Engineer: The target is the RapZ C-terminal domain-containing protein from Corynebacterium diphtheriae: MIHLISCSAKTAKNLKEKYPHAAMVDVRHLHDPSPTCQDLFGDDLQVFDAMTNTYADKLMVFNAIGLVSQEAKTHGKVIVFCEGGWQRSVAIVEHAAMSLIGYRVKITHMEAIPQNPNLTPHDVLQMMRSELADMRRYDEPLTVEEFAYHVHNLEEALGETDV

The starting nanobody, numbered sequentially, is: ELQLVESGGGLVQAGGSLTVSCAASGFTFSNYTMGWSRQAPGKERELVAAIYSDGFTGKADTVKGRFTISRDNAKNTLYLQMNSLKPEDTAMYYCAKQNYIGGRRIYYWGQGTQVTVSG

The two are predicted to dock like this:
Amino acid sequence: MIHLISCSAKTAKNLKEKYPHAAMVDVRHLHDPSPTCQDLFGDDLQVFDAMTNTYADKLMVFNAIGLVSQEAKTHGKVIVFCEGGWQRSVAIVEHAAMSLIGYRVKITHMEAIPQNPNLTPHDVLQMMRSELADMRRYDEPLTVEEFAYHVHNLEEALGETDV
Amino acid sequence: ELQLVESGGGLVQAGGSLTVSCAASGFTFSNYTMGWSRQAPGKERELVAAIYSDGFTGKADTVKGRFTISRDNAKNTLYLQMNSLKPEDTAMYYCAKQNYIGGRRIYYWGQGTQVTVSG
Repeated sequence: MIHLISCSAKTAKNLKEKYPHAAMVDVRHLHDPSPTCQDLFGDDLQVFDAMTNTYADKLMVFNAIGLVSQEAKTHGKVIVFCEGGWQRSVAIVEHAAMSLIGYRVKITHMEAIPQNPNLTPHDVLQMMRSELADMRRYDEPLTVEEFAYHVHNLEEALGETDV
Repeated sequence: ELQLVESGGGLVQAGGSLTVSCAASGFTFSNYTMGWSRQAPGKERELVAAIYSDGFTGKADTVKGRFTISRDNAKNTLYLQMNSLKPEDTAMYYCAKQNYIGGRRIYYWGQGTQVTVSG
């Protein structure tokens, strides 16, 4: 099982203490998309386009994607971080996962929960059903801590409706 | 209502070709990574191909050079072109929509379309 984690630099320090054998990949040297992509999450196409605007930037992004993919195969757990944890590190993890198709890959975006405002109540319900079904089907259960964390965030997403 | 409806499965001879497709509705198709997974009898479901919203693709090593994933965002349709089919490609093929729950990646699956490769 490969686990790719995107996070902020602050969160990366805490995760390094929790997972001392995980590979750490710092992507703060990549072009910062925030001036042109305010409030966009790193899985948005506009974020990746901004990060790859010049040929030189594209080469650095490809090198980062390649490094994450290589570290994933070697270490199994890779923590990818940028300053804020919601744009560059997310984009790199999303694209590295495309080179890992056929592997068993878990993805966690540590800063995604505050940045996931486009989920509908229907999406949340389907995700809850799918998550529970997957926990029963696969020998890769969430820890009690991870499960409680996700339940809390689903409750917050549902509570954002006026009704 | 979110729906993923696969079609195009069937019986094909080894070495042959087949295209499966997935009609998607109930969400903004162009915003999501989509993929194809398969499950053979007695085996775990495996993701074999995925395609990002901008057309960037990934494929499992077992299908590289033989399978091509594509999408038509105007028609909300996902495709898998399968060439040089082998008996071990026999499986139920599922359209997959990538999503996130509490920052963790999950997949929503369709009901599947059966592909059977004989010979």

Analyst: All structures and outcomes here are computed predictions, untested by experiment.

Engineer: In the binder's CDR3, Y100 hydrogen-bonds to target E94 and H109, and R105 to the backbone of target V105 and I107. What does Y100S with R105Y do to affinity?

Analyst: It sharply lowers predicted affinity, so the start remains the running best. No reliable pose emerges, perhaps because the loop loses its hold on that target strand.

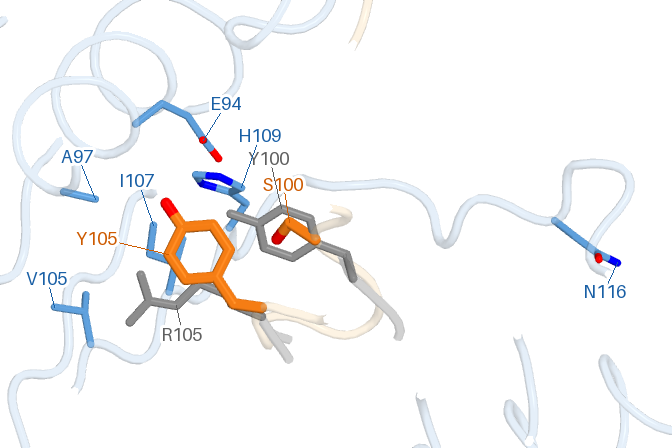
Y100S and R105Y near target E94, I107 and H109, with old side chains gray, new ones orange and target residues blue. In every panel, a dashed line is a polar contact in that particular model; the discussion ignores those that don't recur across predictions.

Engineer: Binder G103 shares a backbone hydrogen bond with target H109. If G103E were the only difference, would binding remain the same?

Analyst: No, predicted binding would fall steeply. The pose becomes uncertain, so contacts cannot explain it, though negative charge may be unwelcome here.

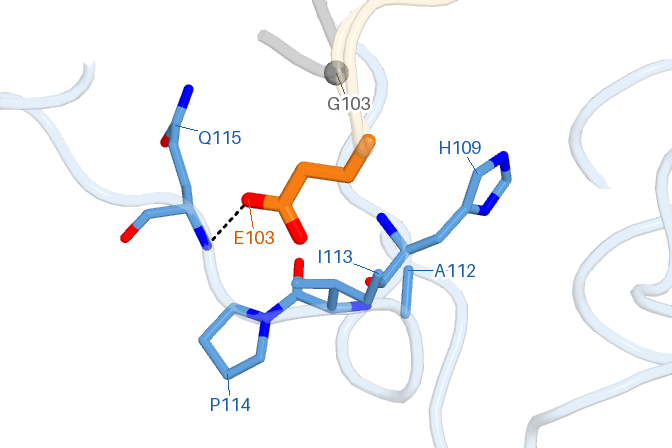
G103E beside target H109, I113 and P114.

Engineer: CDR3's I106 rests against target M127. Does I106N improve or worsen binding?

Analyst: It greatly worsens predicted binding, leaving no dependable pose. A polar amide probably replaces isoleucine poorly against methionine.

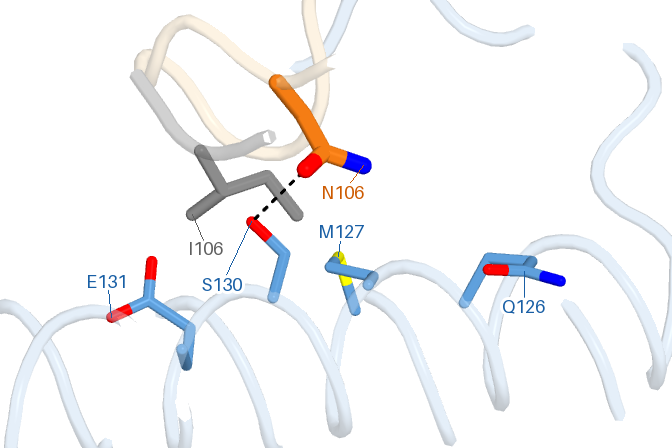
I106N near target M127, S130 and E131.

Engineer: Binder I101 also contacts target M127. Explain whether I101P with I106F gains or loses affinity.

Analyst: It loses heavily in the prediction and cannot be placed reliably. Proline may distort CDR3, or phenylalanine may crowd the target helix.

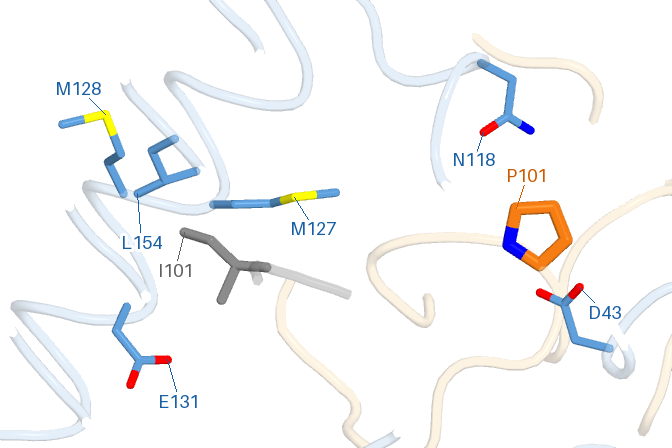
I101P overlaid on the earlier pose, near target M127 and M128.

Engineer: Binder R104 forms a salt bridge with target E131 but lies near the positive target K106. What does R104N do to affinity?

Analyst: It raises predicted affinity, giving a new running best. N104 hydrogen-bonds to target T108. That bond and relief from charge repulsion probably outweigh the lost salt bridge.

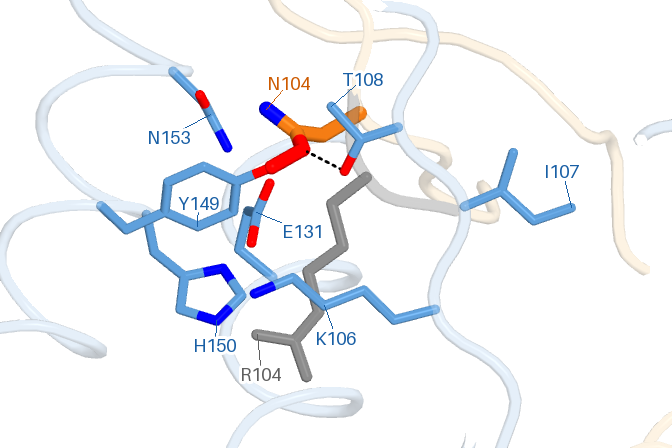
R104N among target K106, T108 and E131.

Engineer: In CDR2, D54 touches target L45 and hydrogen-bonds to H95, while binder K59 grazes target M98 and I101. With D54S and K59Y, would binding remain the same?

Analyst: Yes, roughly, in the prediction, so neither is kept. S54 retains L45 but loses the H95 bond, Y59 stays peripheral, and binder F56 leaves target F62. Those lost contacts may matter little.

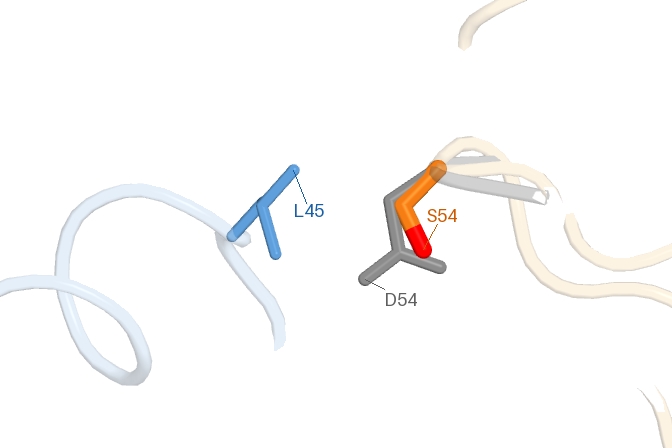
D54S beside target L45, with the old binder overlaid on the new pose.

Engineer: CDR2's A50 nestles against target M98 and I101, and binder T57 brushes M98. Does A50F with T57I improve or worsen binding?

Analyst: Predicted binding is much worse, with no convincing pose. Position 50 may lack room for a ring, though T57I could contribute.

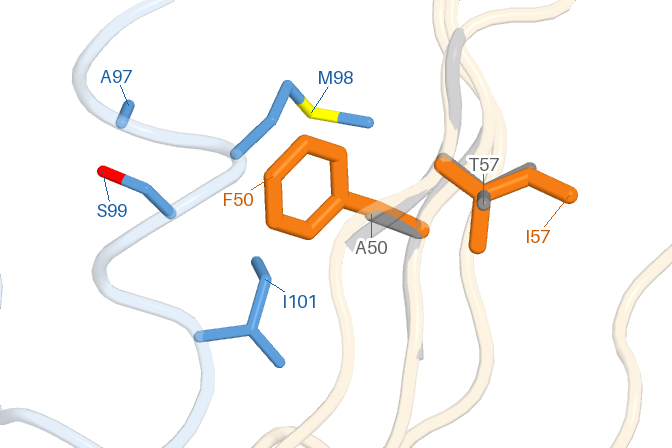
A50F and T57I overlaid on the earlier pose, near target M98 and I101.

Engineer: Binder Q98 hydrogen-bonds to target E94, as N104 does to target T108. Does Q98S with N104F gain or lose affinity?

Analyst: It is predicted to lose a great deal, and its placement is unclear. Serine may fall short of E94, and phenylalanine's side chain cannot replace the T108 bond.

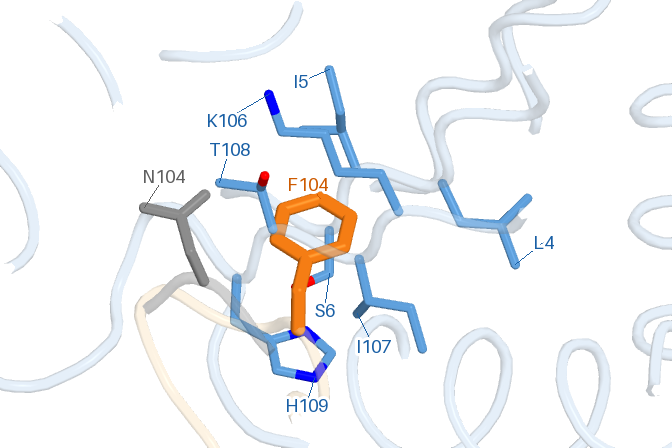
N104F overlaid on the earlier pose, near target K106 and T108.

Engineer: Binder G102 skims target P114, N153, E156 and A157, while Y100 holds target E94 and H109. What does Y100Q with G102N do to affinity?

Analyst: It lowers predicted affinity severely, without a settled pose. Losing the ring's packing or glycine's flexibility could be responsible.

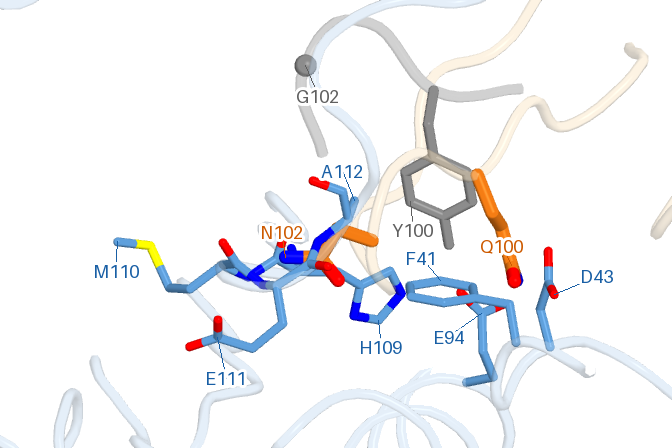
Y100Q and G102N overlaid on the earlier pose, near target E94 and H109.

Engineer: Y100N and N104Y replace side chains bonded to target E94, H109 and T108. Would binding remain the same?

Analyst: No, predicted binding would drop sharply. No trustworthy pose remains. Asparagine may be too small at 100, or tyrosine too bulky at 104.

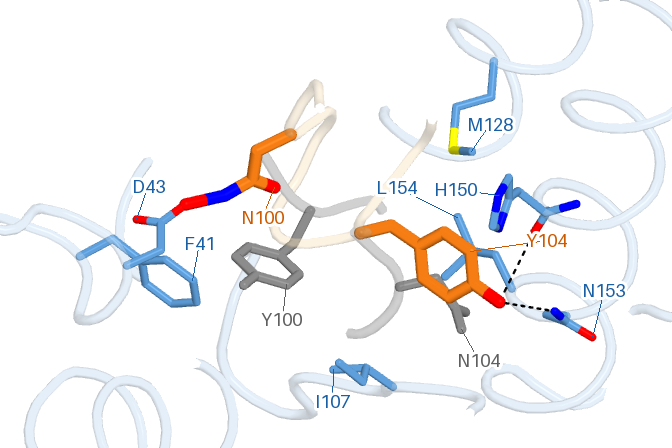
Y100N and N104Y near target D43, I107 and N153.

Engineer: CDR2's Y52 hydrogen-bonds to target D43's backbone and touches E94 and H95, while binder G103 pairs with target H109. Does Y52L with G103R improve or worsen binding?

Analyst: It greatly improves predicted binding, and both edits join the running best. L52 lies against target H95 and M98. R103 keeps the backbone pairing, contacts target H109, M110 and I113, and bonds to M110's backbone. Binder I101 also reaches target E156. Leucine may fit the helix better, or arginine may secure CDR3, but this design cannot separate them.

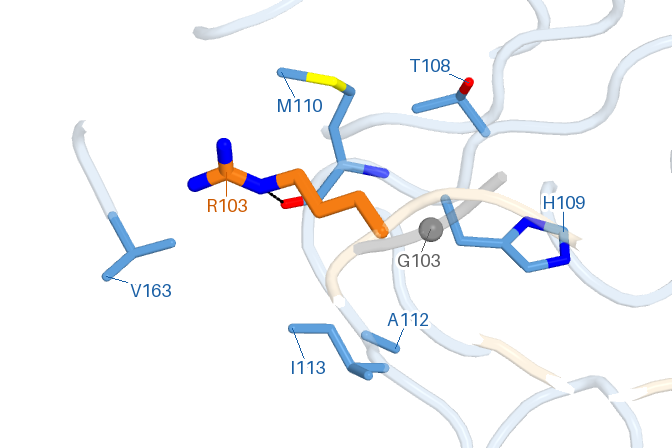
G103R beside target H109, M110 and I113.

Engineer: Binder F56 covers target F62, H95 and M98, and I106 meets target M127. Explain whether F56V with I106S gains or loses affinity.

Analyst: It loses predicted affinity. The pose shifts: V56 no longer reaches F62, and S106 bonds to target D139 and E140's backbone. Reduced hydrophobic packing at either site may let the binder slide.

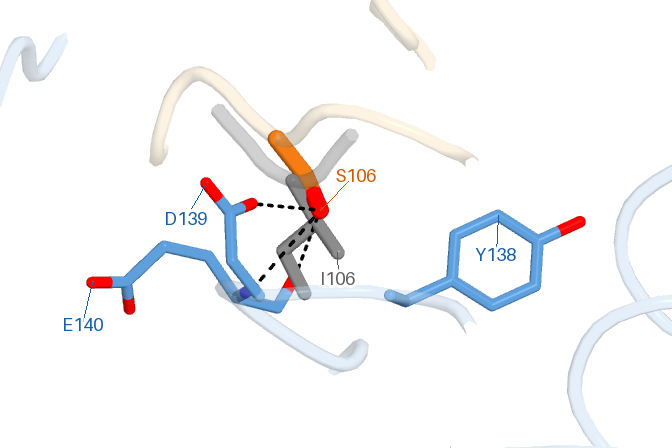
I106S near target D139 and E140, with the old binder overlaid on the new pose.

Engineer: Binder A50 now rests against only target M98. What does A50Y do to affinity?

Analyst: It drastically lowers predicted affinity and leaves the pose unresolved. As with A50F, a ring probably cannot fit against this helix.

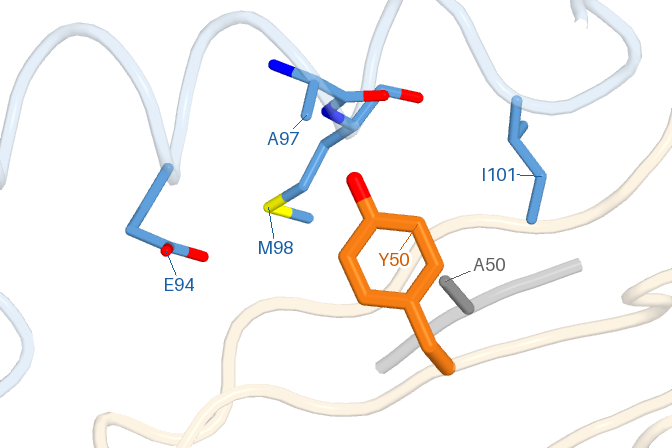
A50Y near target A97, M98 and I101.

Engineer: Binder D54 contacts target L45 and H95, and R103 lies along target H109, M110 and I113. With D54S and R103G, would binding remain the same?

Analyst: Yes, predicted binding is about equal, so the running best stands. S54 bonds to H95 and touches target F48, while G103 keeps only the backbone pairing. Arginine's extra contacts seem dispensable, hinting that Y52L drives the earlier gain, although D54S could be compensating.

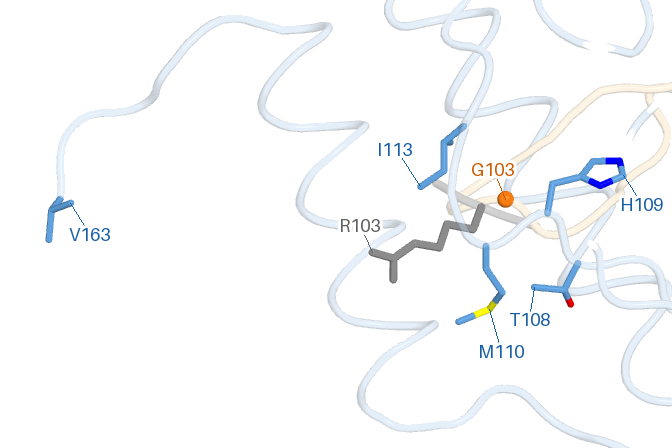
R103G beside target H109, M110 and I113.

Engineer: CDR1's G26 has no lasting target contact, and CDR3's Y107 only grazes target S130. Does G26V with Y107W improve or worsen binding?

Analyst: It improves predicted binding, and both edits are kept. The backbones of V26 and W107 bond to target N118 and S130 respectively, while binder E1 and L2 reach target H122 and L119. Either edit may help by adjusting how the binder sits.

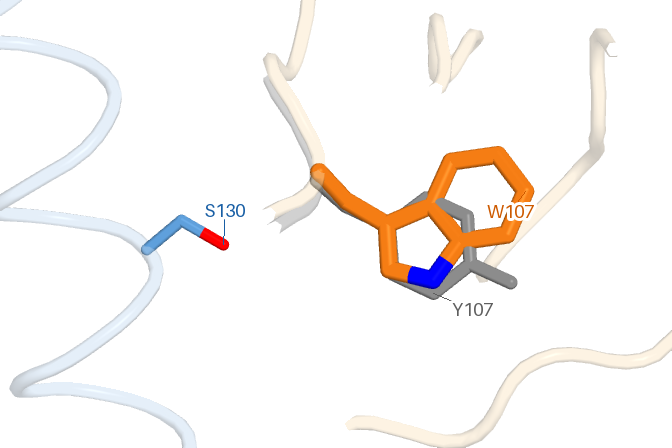
Y107W beside target S130.

Engineer: Binder Y100 bonds to target E94 and H109 and touches P114. Binder N104 now bonds to target T108 and N153. Does Y100K with N104F gain or lose affinity?

Analyst: It loses predicted affinity. K100 forms a salt bridge with target D43, and F104 contacts target T108, E146 and Y149. These apparently cannot offset the lost hydrogen bonds and the lost contacts of binder E1 and L2.

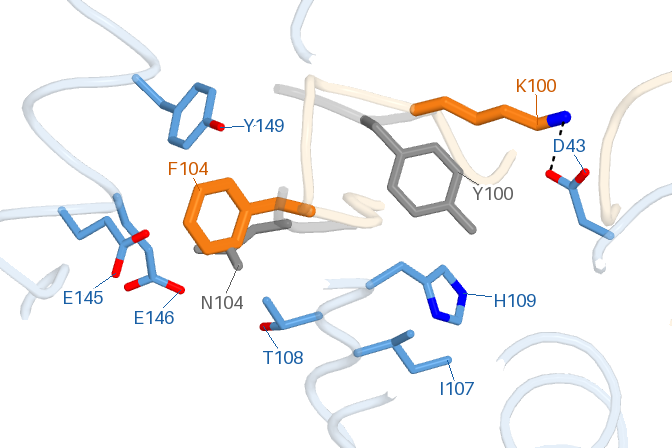
Y100K and N104F near target D43, T108 and Y149.

Engineer: Which design is best overall?

Analyst: The one carrying G26V, Y52L, G103R, R104N and Y107W, predicted to bind far better than the start: ELQLVESGGGLVQAGGSLTVSCAASVFTFSNYTMGWSRQAPGKERELVAAILSDGFTGKADTVKGRFTISRDNAKNTLYLQMNSLKPEDTAMYYCAKQNYIGRNRIWYWGQGTQVTVSG

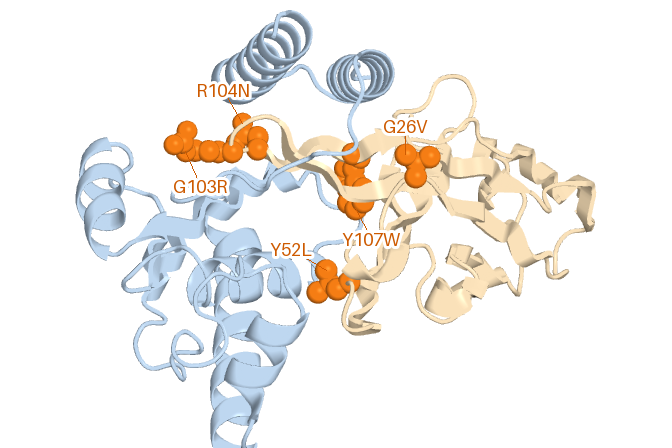
The final complex, with the target pale blue, the binder pale orange and the changed side chains as orange spheres.

Engineer: What does this target want from a binder?

Analyst: The predictions favor a CDR3 whose backbone at 103 and 105 pairs with target H109 and I107. They favor tyrosine at 100 and glutamine at 98 for bonding to target E94, a small neutral amide at 104 for target T108, and isoleucines at 101 and 106 against target M127. Position 103 accepts glycine or arginine.

In CDR2, they favor a small residue at 50, leucine at 52 and phenylalanine at 56 against the target helix bearing H95 and M98. Binder V26 and W107 help as a pair.

Single edits argue against a ring at 50, glutamate at 103, arginine at 104 and a polar amide at 106. Replacing Y100 or placing an aromatic at 104 also looks unfavorable, though that evidence comes only from paired edits.